Biochemist: The target is an ArsR family transcriptional regulator from Desulfobulbaceae: MRIYDLVMKDIADILKGLSEEVRLRLLLLLHRHGELCVCELIGALGLPQSTISRHLAYLKHSGWVTGSRRGAWMHYRLAPNPEPLRREILSALAGEAKNRAEVQQDEVNLALYLQNKTNQERCR
The starting design is a 68-residue minibinder: SSIRDVLKALAKVAEALFNRNNDDNDDDDDDDDDDDDRRRSRRSTRAIIAAIIRILLRWLRRFLADAG

Co-folded model of the target and the binder:
């Protein structure tokens, strides 16, 4: 196999990870906020837990994120030491998407969730 | 081919950025400013895709320079 074909396969795989709206929104939140628990991601996106978990499983299996259990809840973050190309593409996506209405709405919803979380101590 | 797979995947990213429905026939997309959010979203999508292409081209140039 030629090295060109390996490079193109890597590019295609990276782009496939980004080809679902839910995964884009999850990655953008994790990019900006670092580590978030499943409840915080559900609160931000307003989607069913089963939908969020399925896409997080995809992102974990494909190497985009890592998960760790903290008490009763799974926490997710971007995978450490990512491929440089993956990192560059996500950074560009985050920079160009930050003013989109749907991205800003996810941030507002997360902020509201965190305010209530602070008062109620839900995710620790 | 490999490049065809990359182009297909890029088109899928663009579809995701158009918020699930990429066949939205927006006949009211004229010069009025009453849909600023939609115009901003389309401009952002184009900017994202352009940025991805620029990154990919730079990466491919580095690869070719290393091979030469």
């Amino acid at each position: 196999m030629r090295i060109y074909d390996l490079v193109m396969k890597d590019i295609a795989d990276i782009l496939k990870g980004l080809s679902e709206e839910v995964r884009l929104r999850l990655l953008l939140l994790l990019h900006r906020h670092g580590e978030l628990c499943v409840c915080e991601l559900i609160g931000a996106l307003g989607l069913p837990q089963s939908t969020i978990s399925r896409h997080l499983a995809y992102l974990k299996h494909s190497g985009w994120v890592t998960g760790s259990r903290r008490g009763a809840w799974m926490h997710y973050r971007l995978a450490p030491n990512p491929e440089p190309l993956r990192r560059e593409i996500l950074s560009a996506l985050a920079g160009e998407a930050k003013n989109r209405a749907e991205v800003q709405q996810d941030e507002v919803n997360l902020a509201l969730y965190l305010q209530n979380k602070t008062n109620q101590e839900r995710c620790r | 081919s490999s490049i065809r797979d990359v182009l297909k995947a890029l088109a899928k990213v663009a579809e995701a950025l158009f918020n699930r429905n990429n066949d939205d026939n927006d006949d009211d997309d004229d010069d009025d400013d009453d849909d600023d959010d939609r115009r901003r979203s389309r401009r952002s999508t184009r900017a994202i895709i352009a940025a991805i292409i620029r990154i990919l081209l730079r990466w491919l140039r580095r690869f070719l320079a290393d091979a030469g």
Where do they meet?

Structural biologist: The binder has two helices joined by an aspartate-rich loop. Helix 1 follows the target from D5 to L24, including a hydrophobic strip of M8, I11 and L15. Helix 2 runs along target L85 to R100 and reaches back toward I3. All structures and binding outcomes here are computed predictions, not measurements.

Biochemist: Trial 1 makes three mutations in the binder's helix 2: T45→I, R58→F and R62→S. What happens?

Structural biologist: The variant is predicted to bind far worse. T45 hydrogen-bonds to target R100 and R58 forms a salt bridge with target E88, while R62 has no steady partner. Isoleucine and phenylalanine cannot supply those polar interactions, but the variant has no reliable modelled pose, and no single mutation can be blamed.

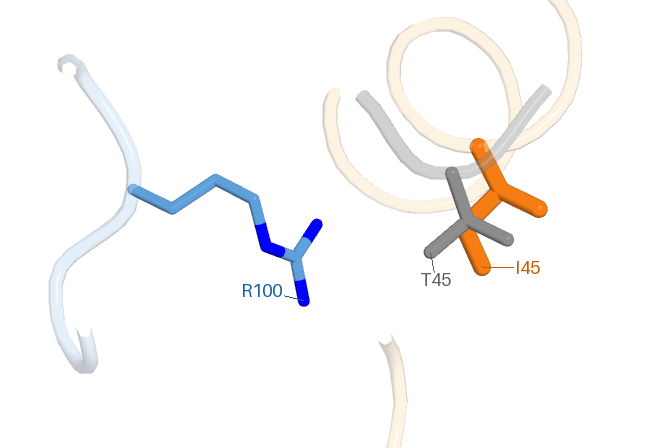
T45→I near target R100, with the old side chain gray, the new one orange and the target blue, as in all the close-ups. Only one of the repeated predictions is pictured each time, with dashes for its possible hydrogen bonds; the discussion ignores those that don't recur across predictions.

Biochemist: Trial 2 is W59→H, toward the end of helix 2.

Structural biologist: That is predicted to be helpful, and it becomes the best design so far. Histidine rests against target L85 just as tryptophan does, and elsewhere binder S44 gains a hydrogen bond to target R100. A smaller ring may let the helix settle better, though the local contacts don't explain the gain.

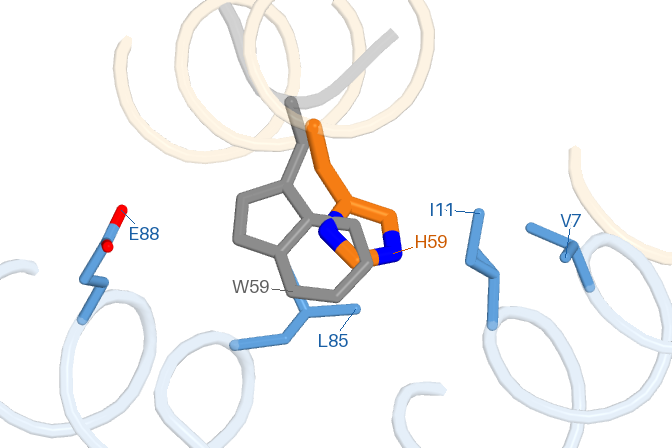
W59→H with target V7, I11, L85 and E88.

Biochemist: With H59 carried forward, trial 3 combines K12→L and A16→T in helix 1 with D37→W in helix 2.

Structural biologist: Predicted binding is much weaker. Position 12 only grazes target S19 either way. A16 sits against target S19 and E20; threonine adds a hydrogen bond to the S19 backbone and reaches E21 and L24. However, W37 loses the aspartate's contact with target A101, and binder S44 loses its bond to R100. The added contacts don't rescue the combination, and the cause isn't isolated.

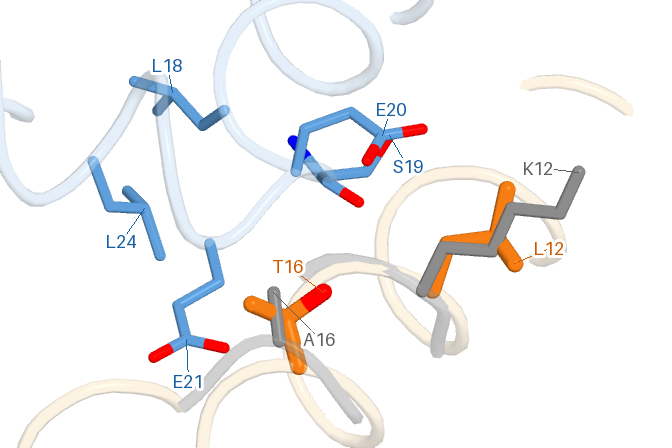
A16→T and K12→L with target L18, S19, E20, E21 and L24.

Biochemist: What about trial 4, L10→Y in helix 1?

Structural biologist: It is predicted to be very harmful. Leucine just brushes target L15, yet with tyrosine the complex cannot be placed with confidence. So slight a contact doesn't explain the loss; perhaps a bulky ring with a polar tip disturbs how the binder's own helices fit together.

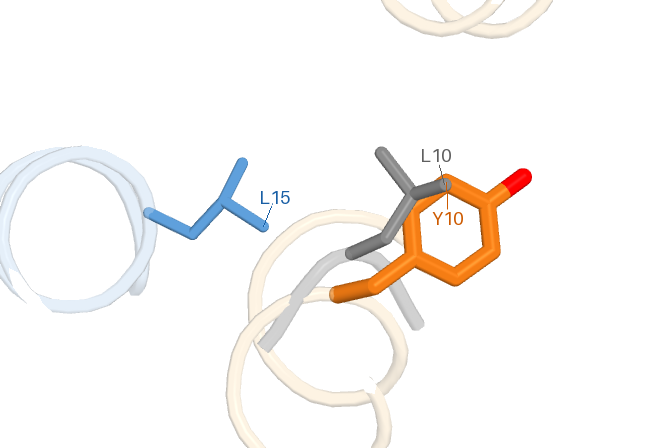
L10→Y beside target L15.

Biochemist: Trial 5 reverses a charge in the loop with R20→E.

Structural biologist: This design is predicted to bind far more weakly. In the best design so far, binder R20 lies at the edge of contact with target E21, whereas the glutamate has no steady partner. Binder S2 also loses its hydrogen bond to target D5, and A16 leaves target S19. Repulsion from the target's acidic E20 and E21 may shift helix 1.

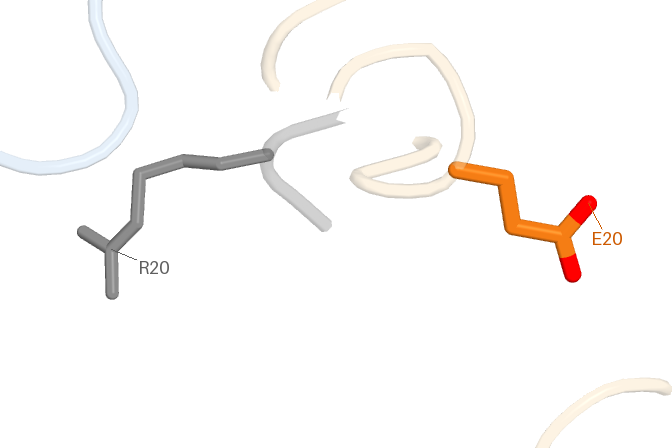
R20→E, with the old binder laid onto the new pose and no target residue close enough to draw.

Biochemist: Trial 6 changes helix 2 with S44→L, I48→V and F63→V.

Structural biologist: Together they are predicted to be severely harmful. S44 hydrogen-bonds to target R100 and the backbone of E96, I48 nestles against target L93, E96 and A97, and F63 covers target I3 and V7. Leucine removes a hydroxyl and both valines shrink hydrophobic contacts. Any of these could matter, and no dependable pose emerges to tell them apart.

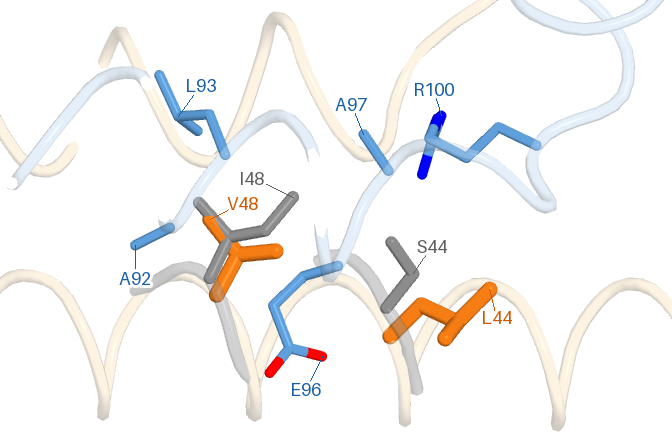
I48→V and S44→L with target A92, L93, E96, A97 and R100.

Biochemist: Trial 7 is L17→M, near the end of helix 1.

Structural biologist: Methionine is predicted to bind worse. It keeps leucine's contact with target L24 and its backbone hydrogen bond to target R100, and extends to L93. The contacts don't account for the decline, though a more flexible side chain may cost more to hold in place.

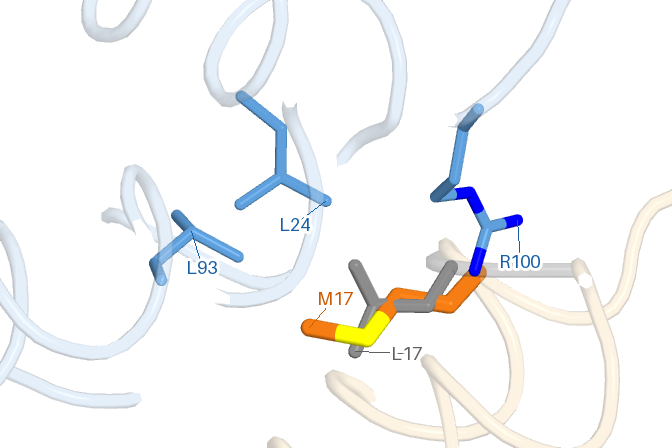
L17→M with target L24, L93 and R100.

Biochemist: And K12→R in trial 8?

Structural biologist: The swap is predicted to be harmless but no improvement, so lysine stays. Both positive side chains only skim target S19, which suggests a peripheral position. Binder A16 loses its contact with S19 at no evident cost.

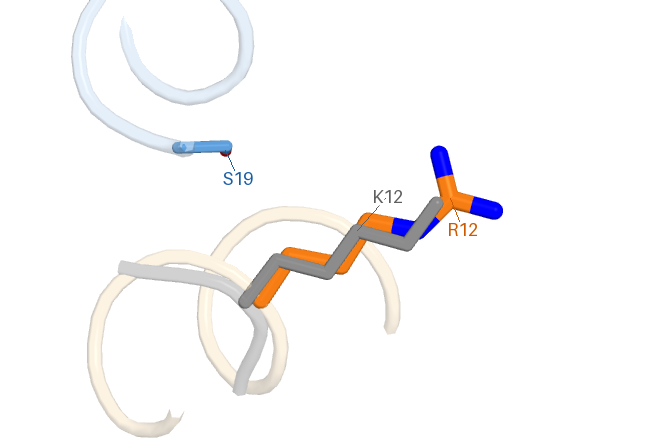
K12→R beside target S19.

Biochemist: Trial 9 puts R62→Q into helix 2.

Structural biologist: Predicted binding is essentially unchanged, and the mutation isn't kept. Neither residue holds a steady contact with the target, so this charge seems dispensable. The hydrogen bond from binder S2 to target D5 disappears, apparently without consequence.

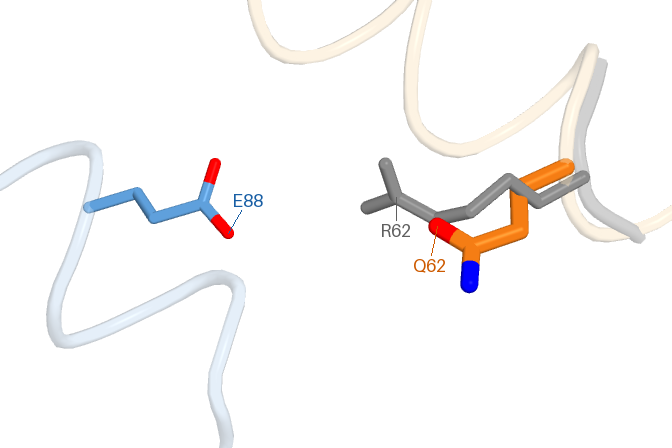
R62→Q with target E88.

Biochemist: Trial 10 brings together L17→F, S41→R and S44→D.

Structural biologist: The trio is predicted to bind much worse. F17 keeps leucine's contacts and spreads onto target L93, A97 and R100. But S41 gives up its hydrogen bonds to R100, and the arginine, though it forms a salt bridge with target E102, puts a positive charge beside R100. D44 lacks serine's bonds and hardly reaches R100. Elsewhere, binder T45 loses its bond to R100, S2 its bond to target D5, and A47 its contact with target E96. The dismantled network around R100 is a plausible cause.

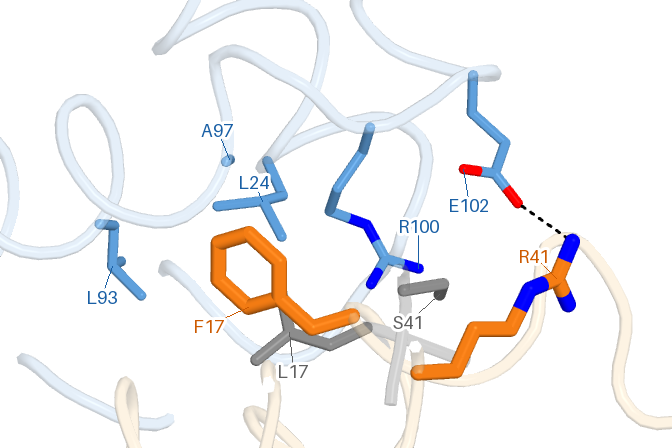
L17→F and S41→R with target L24, L93, A97, R100 and E102.

Biochemist: Trial 11 has S2→A and L10→F in helix 1, with L60→P in helix 2.

Structural biologist: A large loss of binding is predicted, and the pose becomes uncertain. Alanine cannot reproduce the S2 hydroxyl's bond to target D5, and phenylalanine again places a ring at position 10, near target L15. L60 lies against target M8 and I11, where proline would shorten the side chain and probably distort the helix. Their separate effects are unknown.

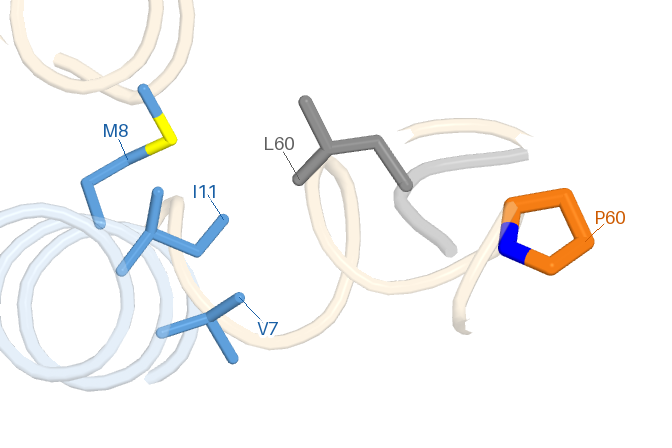
L60→P with target V7, M8 and I11, the variant laid onto the earlier design's pose.

Biochemist: Trial 12 has I3→F and F18→Q in helix 1, with A47→R in helix 2.

Structural biologist: This version is predicted to bind more tightly and becomes the best design so far. Binder F3 keeps isoleucine's contact with target M8. Q18 lightly touches target R100, where phenylalanine has no steady contact, and R47, like alanine, rests against target E96. Binder L10 now lies properly against target L15, while the S2 bond to D5 is lost. Closer hydrophobic packing and a positive charge near E96 may help, but the credit belongs to the set.

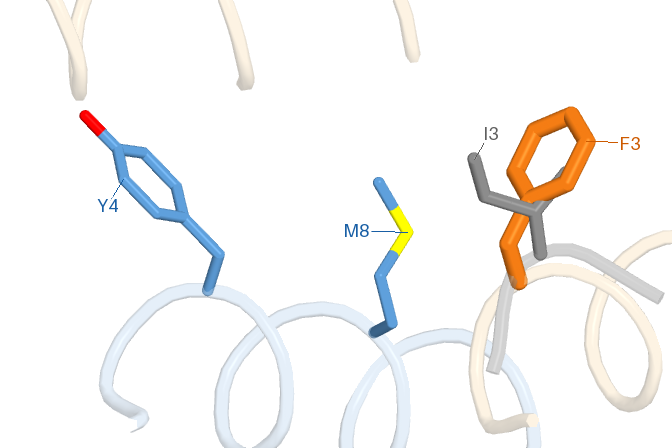
Binder I3→F with target Y4 and M8.

Biochemist: Building on those three, trial 13 adds A51→R in helix 2.

Structural biologist: The addition is predicted to be harmful. Alanine scarcely meets target A92; arginine leans on A92 and E96 and forms a salt bridge with E96, as binder R47 now does too. Meanwhile binder S44 loses its hydrogen bond to the E96 backbone. The long side chain may disturb the close fit by more than the salt bridges repay.

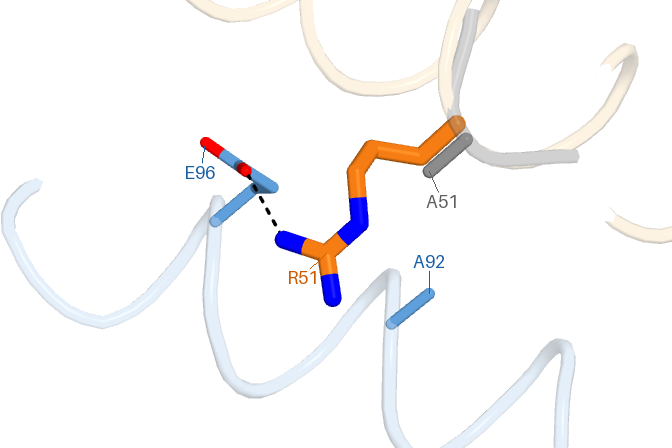
A51→R with target A92 and E96.

Biochemist: Trial 14 combines A9→L and L17→M with N19→G in the loop.

Structural biologist: Weaker binding is predicted. L9 extends alanine's contact with target L15 to A12 and K16, M17 adds target L93, E96 and A97, and binder R47 gains a salt bridge with E96. Glycine gives up most of the contact N19 makes with target E21. L17→M is unfavorable alone in trial 7, so it may contribute here.

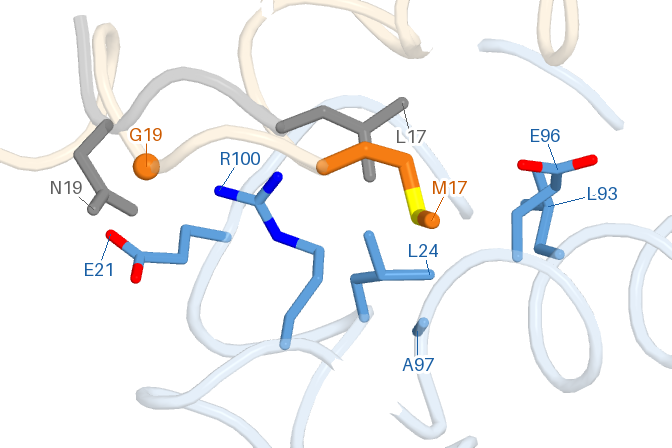
L17→M and N19→G with target E21, L24, L93, E96, A97 and R100.

Biochemist: Trial 15 is S44→N, one polar residue for another.

Structural biologist: It is predicted to bind far more weakly, with no trustworthy pose. Serine fits against target R100 while hydrogen-bonding to it and to the E96 backbone. Asparagine can form hydrogen bonds too, so the position probably requires serine's small size and geometry as well as its polarity.

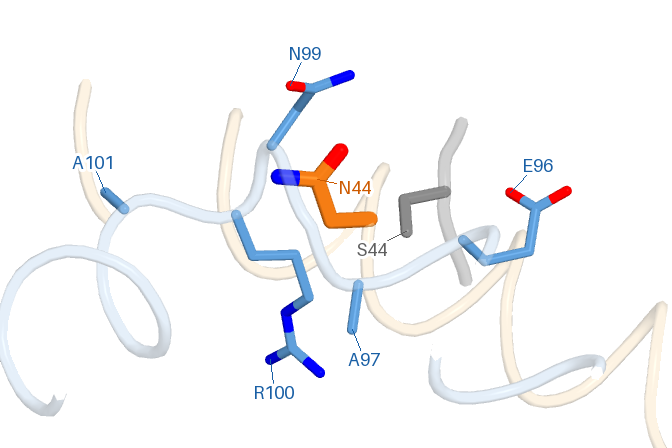
S44→N with target E96, A97, N99, R100 and A101.

Biochemist: Trial 16 makes Q18→E, S44→R and R58→Y.

Structural biologist: These are predicted to be highly harmful, and the binder's placement is unreliable. Q18 has only a glancing contact with target R100 to lose, but tyrosine cannot replace the R58 salt bridge to target E88. Arginine at 44 would bring bulk and like charge next to R100. That fits the other replacements of S44, all larger than serine, though this trial doesn't isolate it.

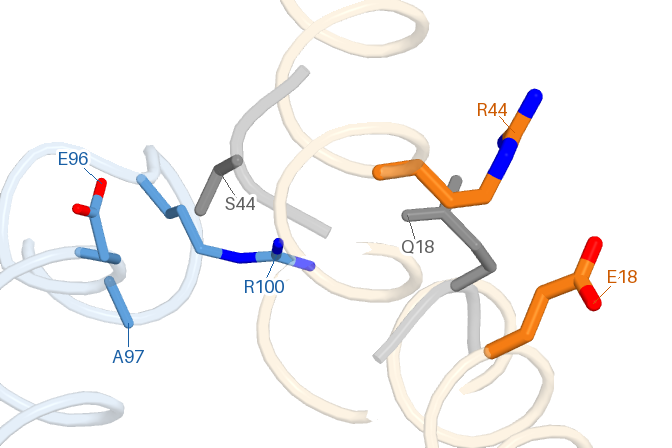
S44→R and Q18→E with target E96, A97 and R100, the variant laid onto the earlier design's pose.

Biochemist: Which design is best overall?

Structural biologist: The one from trial 12, carrying I3→F, F18→Q, A47→R and W59→H. It is predicted to bind better than the start, with a confidently modelled interface. Its sequence is: SSFRDVLKALAKVAEALQNRNNDDNDDDDDDDDDDDDRRRSRRSTRRIIAAIIRILLRHLRRFLADAG

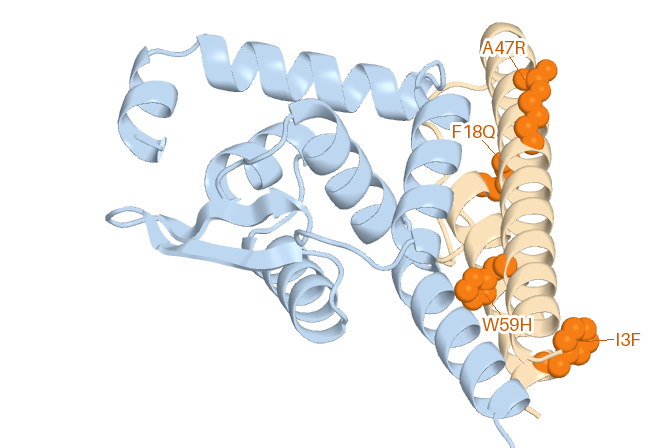
The final complex, with the target pale blue, the binder pale orange and side chains that differ from the start as orange spheres.

Biochemist: So what does this target want from a binder?

Structural biologist: The predictions favor hydrophobic side chains along both helices. Binder F3, V6, A9, L10, V13 and L17 follow the target from M8 to L24. Binder I48, I52, I55, L56, L60 and F63 cover target L93, I89, L85 and the first helix, and histidine is preferred to tryptophan at 59. Around target R100, they favor small hydroxyl residues at binder 41, 44 and 45, with the most direct evidence for S44. Binder R58 pairs with target E88, though it is never tested alone, while positions 12 and 62 tolerate the polar swaps tried.

The predictions argue against larger residues at binder 44, aromatic rings at 10, methionine at 17, glutamate at 20 and arginine at 51. They favor preserving the close fit around target E96 and R100 over simply adding contacts.